How does a helix hold on to a surface where greasy side chains lie right beside hydroxyls, charges and exposed backbone? Covering the carbon is favorable, but any polar group buried along with it gives up water and needs a new partner. That was the problem posed by our target, a DUF4198 domain-containing protein from Porticoccus sp. Every structure and outcome here was a computer prediction, and none came from an assay.

The target sequence was: MVEVRFACIPSLGGVACTIDGITKISNEIGIASFFDISKGKHTYSVKSPSGWVFKNGNDPFNRPLFRSGTTTIEDSYPENQPWLMAMTFEEGTEPPQPPVPSEKLIQKIVTVSLLGGLIVWFSFRA

The starting design, a minibinder of 86 residues, was: SLKDFLKSMTAFVKDAVKKFKKLKKKGKKDLAKEHLENRQMMAIQALNANSRAKAKASDDDKKDLEIKTAVLTAAYKEFKELMKTL

In silico complex, binder last:
């Protein structure tokens, strides 16, 4: 028995998350949780609220998830760890550019972390 | 690709930090903590996937996976530091 957790990115409330025909709505931090789910194969789906479209998803083994389909919880999967289904959504049809300077934020995070000190990411070297 | 990964990670971290600050400003400390703990769990899943992939990878692919691991580790640590501000 495992927790199945739908975790939405961005932290989007109002996503209708369904496993085995049972639906819960994602909460304020973008989570919908189903407890006592057996291992093995299950059907699932997500339906975004108005103004949002499904982009992609990943299971705990980083295998791709579509907006609907099946997911298989491995028999060896630890029962004290949620089967976390990460689901990514985008607003409507908005063209992406120019966004915020994404690479600078990651560089800042890595650089600030370096006082404790190990790996420096320099994405601009590529 | 590594470029696509970095773009996705930037959006992931920005959204996580923005939501945390909003919840904290509203005085919802427990929910802000739960939010970042969930985002840490997503990072751990990606780190575990990278570790499995690295065991099978060519030397060239290992370099990309090491960079992804470093970025995910940095995100995990940033979320940990943010939670200390509660």
């Amino acid at each position: 028995m495992v927790e199945v957790r739908f975790a939405c990115i961005p932290s989007l409330g109002g996503v209708a998350c369904t496993i085995d025909g049972i639906t819960k709505i994602s909460n304020e931090i973008g989570i919908a949780s189903f407890f006592d789910i057996s291992k093995g194969k299950h059907t699932y789906s997500v339906k975004s609220p108005s103004g949002w479209v499904f982009k992609n998803g990943n299971d705990p083994f980083n295998r791709p998830l579509f907006r609907s389909g099946t997911t298989t919880i491995e028999d060896s999967y630890p029962e004290n760890q949620p089967w976390l289904m990460a689901m990514t959504f985008e607003e409507g049809t908005e063209p992406p550019q120019p966004p915020v300077p994404s690479e600078k934020l990651i560089q800042k995070i890595v650089t600030v972390s370096l006082l404790g000190g190990l790996i420096v990411w320099f994405s601009f070297r590529a | 690709s590594l470029k696509d990964f970095l773009k996705s990670m930037t959006a992931f971290v920005k959204d996580a930090v923005k939501k945390f600050k909003k919840l904290k400003k509203k005085g919802k400390k427990d929910l802000a903590k739960e939010h970042l703990e969930n985002r840490q769990m997503m990072a751990i899943q990606a780190l575990n996937a990278n570790s499995r992939a690295k065991a099978k990878a060519s030397d060239d692919d290992k370099k990309d996976l090491e960079i992804k691991t470093a970025v995910l580790t940095a995100a995990y640590k940033e979320f940990k530091e943010l939670m200390k501000t509660l």

The binder's three helices met the target mainly through the first two. They lay across strands bearing the target's Arg5, Ile9, Ile31 and Leu84, and reached loops bearing its Ser11, Glu28, Ile29 and Pro60. Each trial made one change to the current lead, initially this starting design.

The first trial, p.Ser8Glu, ranked about the same. The binder's Ser8, on helix 1, had no lasting contact, and the longer glutamate only grazed the target's Lys55 and Asn56. So faint an encounter apparently added little, and the serine stayed.

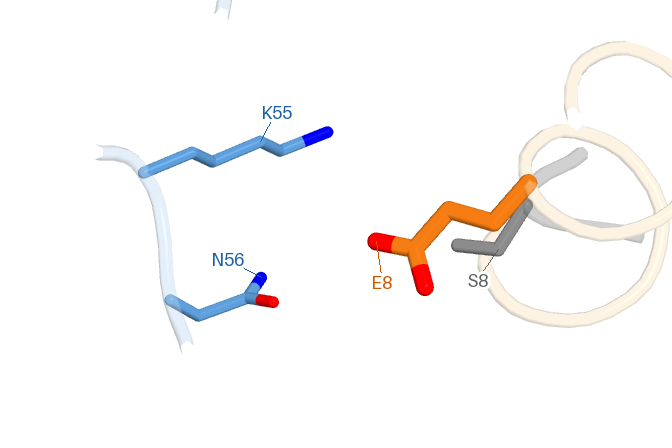
The change p.Ser8Glu near the target's Lys55 and Asn56, with the old side chain in gray, the new one in orange and target residues in blue. Each close-up shows one of several predicted models, with close polar atoms joined by dashes; a bond that most other predictions lack is treated as absent in the text.

Next came p.Glu78Gly, which ranked worse. The glutamate, on helix 3, had made no regular contact, while the glycine brushed the target's Phe124. The binder moved, bringing its Val13, Val17 and Phe79 against that ring too. Added contacts evidently did not guarantee improvement, and glycine's flexibility may have weakened the helix.

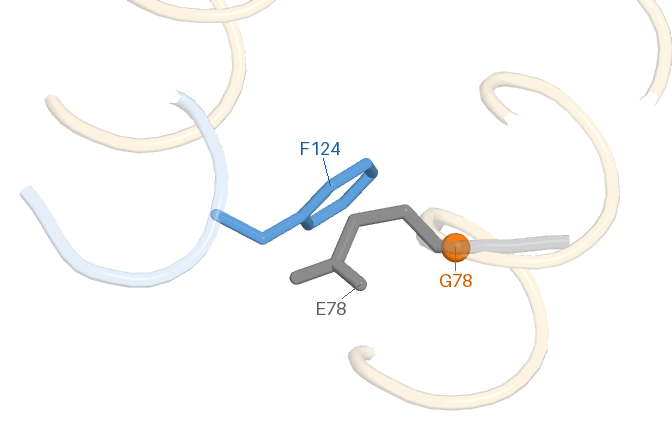
The change p.Glu78Gly beside the target's Phe124, with the old binder overlaid on the new pose.

On the same helix, p.Ala75Trp was predicted to be damaging. Neither residue engaged the target, so the contacts left this unexplained. Perhaps the bulky indole fitted poorly among the binder's own helices.

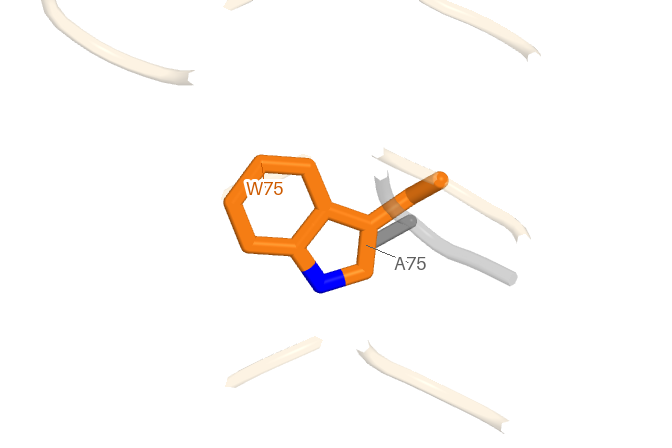
The change p.Ala75Trp, with no target residue close enough to draw.

Back on helix 1, p.Leu6Thr was predicted to be tolerated. Neither leucine nor the smaller, more polar threonine kept any hold on the target, and the change was not retained.

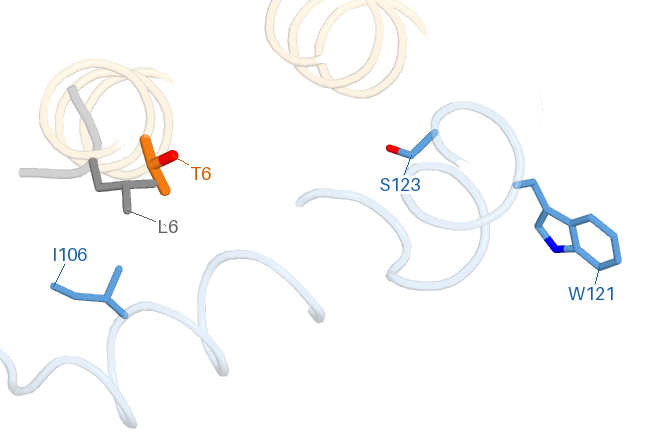
The change p.Leu6Thr with the target's Ile106, Trp121 and Ser123.

With p.Val13Leu, the ranking hardly moved. Both side chains rested against the target's Ile109, so one hydrophobic residue seemed to serve as well as the other. The starting design remained the current lead.

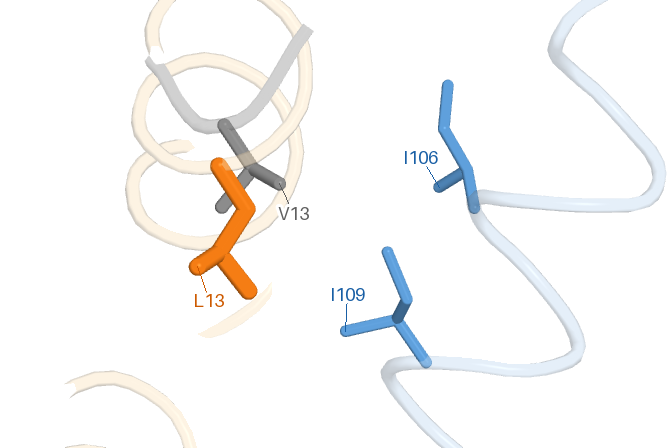
The change p.Val13Leu with the target's Ile106 and Ile109.

Then p.Asn38Thr, on helix 2, ranked better. The asparagine had hydrogen-bonded to the target's Arg5 and leaned on its Ile31. Threonine kept both interactions and also reached the target's Leu84. With a hydroxyl and a methyl on one short branch, it plausibly suited a spot where a charge bordered hydrophobic side chains.

The neighbors rearranged too. The binder's Met41 and Met42 left the target's Leu84, Met42 found the target's Ala86, and the binder's Glu34 settled against the target's Ile31. This design became the current lead.

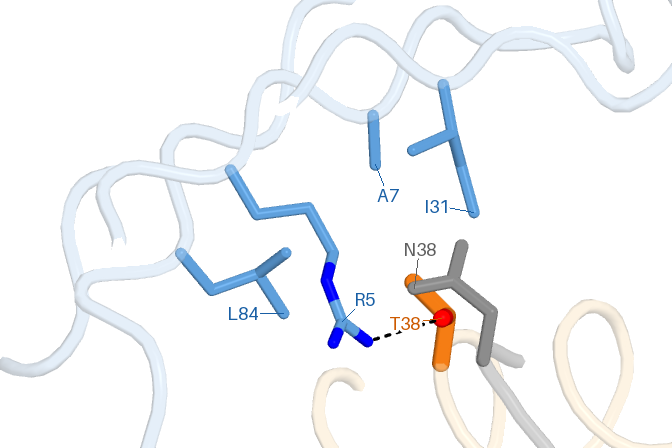
The change p.Asn38Thr among the target's Arg5, Ala7, Ile31 and Leu84.

Two turns along the helix, p.Gln45Asn was predicted to be advantageous. Glutamine had touched the target's Pro60 and Leu84, whereas asparagine, one methylene shorter, touched only Pro60. The binder's Phe12 also slipped off the target's Ile9. These losses did not account for the gain, though a shorter amide might have been easier to accommodate beside a hydrophobic patch. The current lead now carried both Thr38 and Asn45.

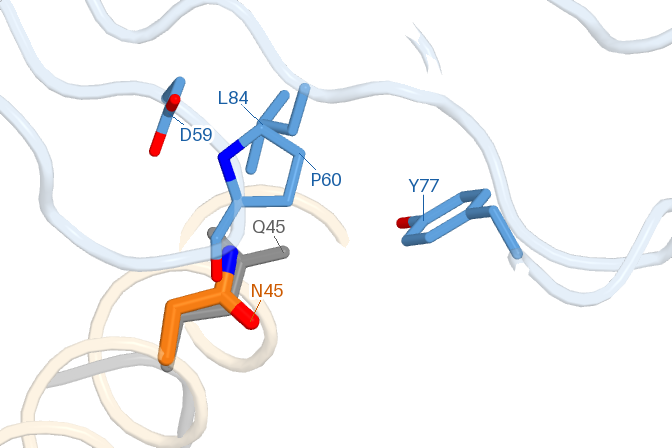
The change p.Gln45Asn with the target's Asp59, Pro60, Tyr77 and Leu84.

The change p.Lys19Leu, on helix 1, left the design about as likely to bind, by the model. Lysine had lain against the target's Ser11 and Ile29 and donated a hydrogen bond to the backbone of its Glu28. Leucine kept only the Ile29 contact, suggesting that the hydrogen bond was dispensable or that hydrophobic contact made up for it. Lysine stayed.

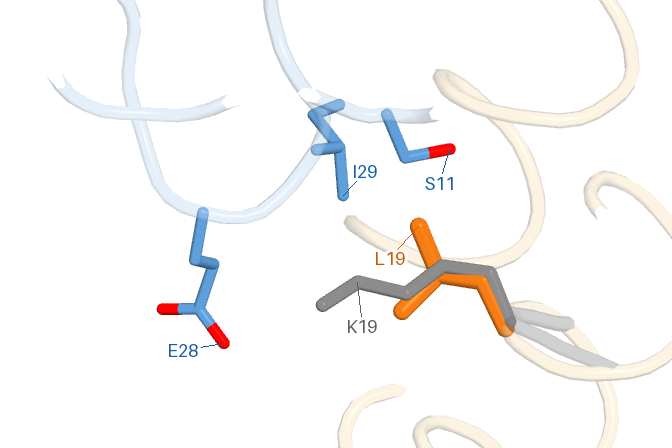
The change p.Lys19Leu with the target's Ser11, Glu28 and Ile29, the old binder overlaid on the new pose.

For p.Ala46Gly, the prediction was neutral. Alanine and glycine alike just skimmed the target's Asn62 from helix 2, so the methyl group seemed to matter little, and the change was set aside.

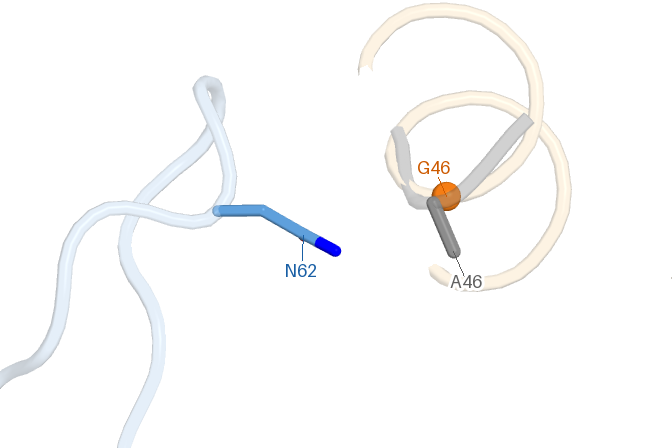
The change p.Ala46Gly near the target's Asn62.

Near the start of helix 2, p.Leu31Val ranked level with the current lead. Leucine had spanned the target's Glu28 and Ile29, while the shorter valine reached only Ile29. That suggested the Glu28 contact counted for little.

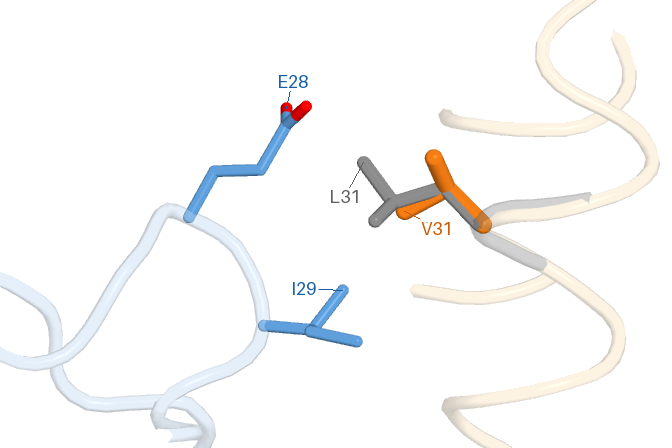
The change p.Leu31Val with the target's Glu28 and Ile29, the old binder overlaid on the new pose.

At the far end of that helix, p.Arg52His was predicted to be tolerated. Arginine had hydrogen-bonded to the backbone of the target's Phe61, and histidine lost touch with the target altogether. A bond at the rim, where water competes freely, may have been worth little. The current lead kept its arginine.

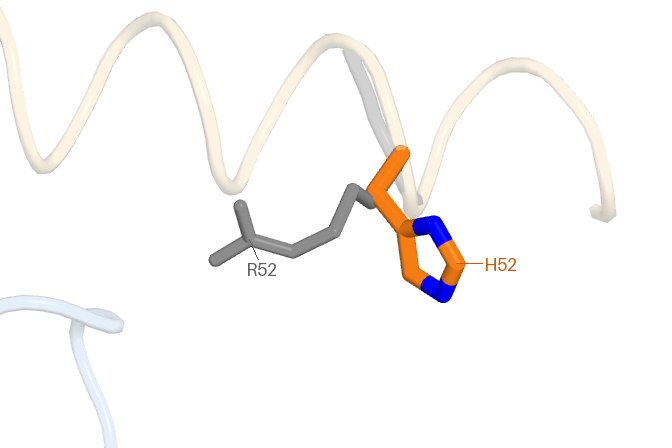
The change p.Arg52His, with the old binder overlaid on the new pose and no target residue close enough to draw.

The following trial, p.Leu31Met, made no appreciable difference. Methionine covered the target's Glu28 and Ile29 as leucine had. All three hydrophobic residues tried here reached Ile29, apparently with shape mattering little, and leucine remained.

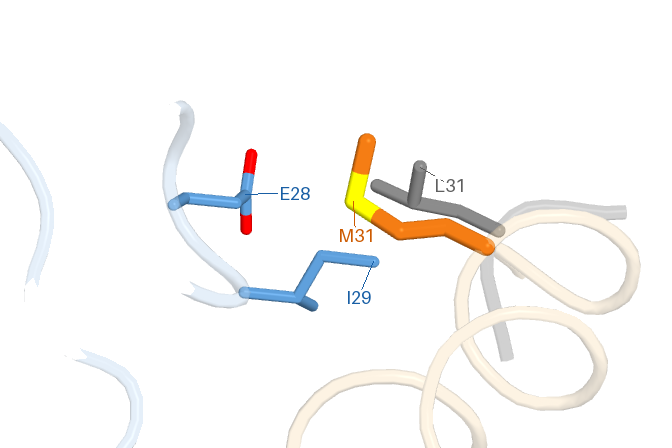
The change p.Leu31Met with the target's Glu28 and Ile29.

With p.Arg39Leu, the design became far less likely to bind, by the model. From the middle of helix 2, arginine had hydrogen-bonded to the target's Ser11. Leucine, shorter and without a polar group, found no partner on the target. The binder also moved, and its Asp15 lost both its contact with the target's Pro10 and its own hydrogen bond to Ser11. The arginine therefore seemed to support a shared grip of two helices on one loop, and it stayed.

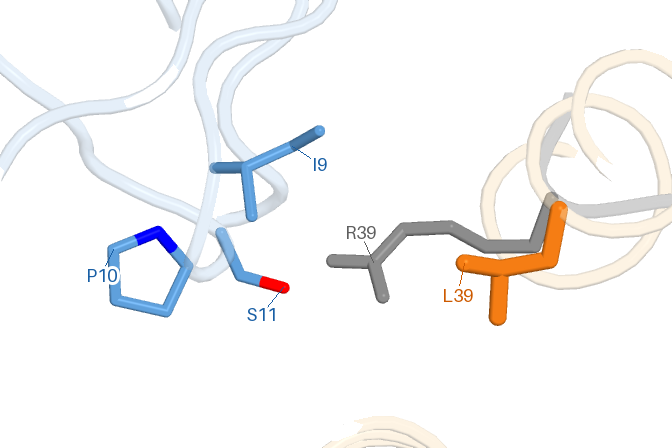
The change p.Arg39Leu with the target's Ile9, Pro10 and Ser11.

Facing that loop from helix 1, p.Asp15Glu ranked better. In the current lead, aspartate had touched the target's Pro10 and hydrogen-bonded to the side chain of its Ser11. Glutamate did both and also bonded to the Ser11 backbone, an interaction the aspartate had made in the starting design. The extra methylene probably gave the carboxylate the reach to satisfy both groups in this pose. Although the binder's Met42 lost contact with the target's Ala7, Glu15 joined Thr38 and Asn45 in the current lead.

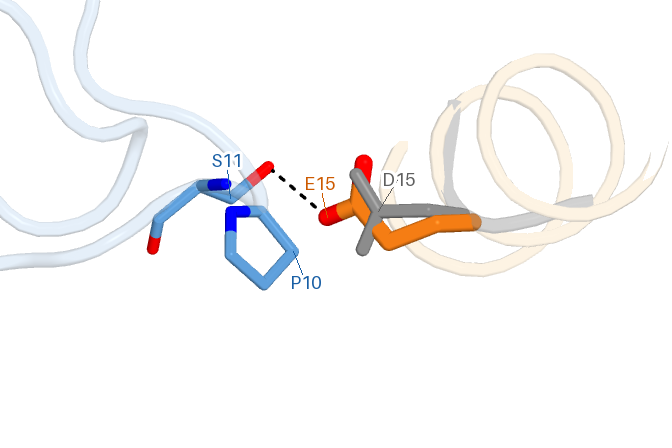
The change p.Asp15Glu with the target's Pro10 and Ser11, the old binder overlaid on the new pose.

A charge reversal early in helix 1, p.Asp4Lys, left the ranking essentially unchanged. Neither residue had a persistent partner on the target, which was consistent with charge mattering little there. The change was not kept.

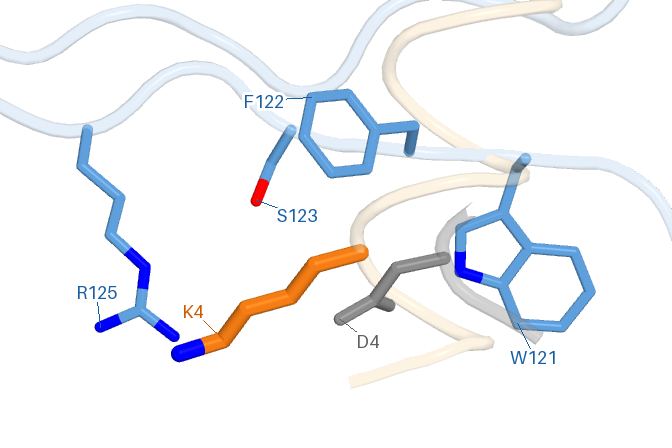
The change p.Asp4Lys with the target's Trp121, Phe122, Ser123 and Arg125.

Tried again on the current lead, p.Ser8Glu ranked about the same. Serine had still been out of contact, and this time glutamate formed a salt bridge with the target's Lys55. An exposed ion pair often barely repays the water it displaces, which could explain why neither attempt helped.

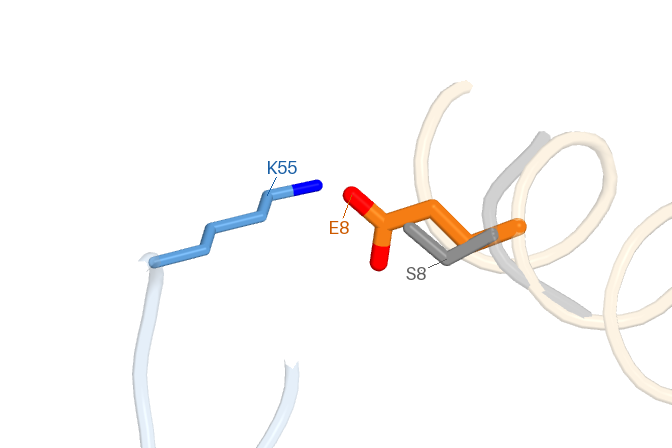
The change p.Ser8Glu with the target's Lys55.

The best design overall thus combined p.Asn38Thr, p.Gln45Asn and p.Asp15Glu. It ranked far better than the start, and its interface was predicted with confidence.

Its sequence was: SLKDFLKSMTAFVKEAVKKFKKLKKKGKKDLAKEHLETRQMMAINALNANSRAKAKASDDDKKDLEIKTAVLTAAYKEFKELMKTL

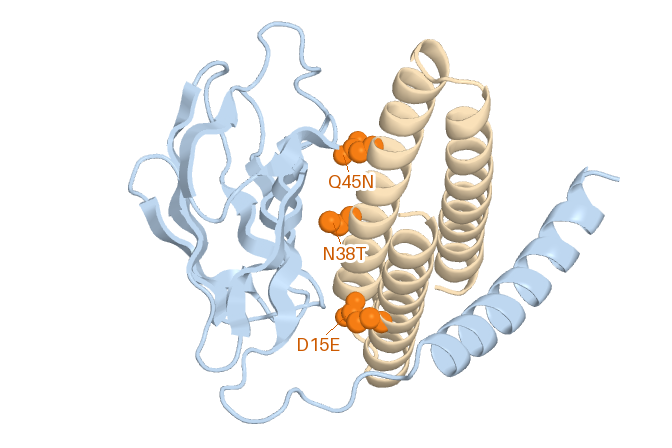
The whole final complex, with the target in pale blue, the binder in pale orange and the side chains that differ from the start as orange spheres.

So what did this target want? The predictions favored, above all, polar partners for its Ser11: the binder's Arg39, together with an acid at position 15 long enough to reach both side chain and backbone. On the strands they favored threonine at binder position 38, able to hydrogen-bond to the target's Arg5 while touching its Ile31. Beside the target's Pro60, they preferred the shorter amide at binder position 45.

Hydrophobic contacts completed the modelled interface. The binder's Phe12 and Met42 both met the target's Ile9 in the final complex, and its Met41 met the target's Pro82, though none of these was varied. Around the target's Ile29, binder positions 19 and 31 accepted different side chains with aliphatic surface to offer.

The predictions argued most strongly against trading Arg39 for a hydrophobic residue like leucine, and also against glycine at 78 or tryptophan at 75 in helix 3. A new salt bridge at the rim earned nothing, and the gains came from small adjustments to polar side chains already in the interface.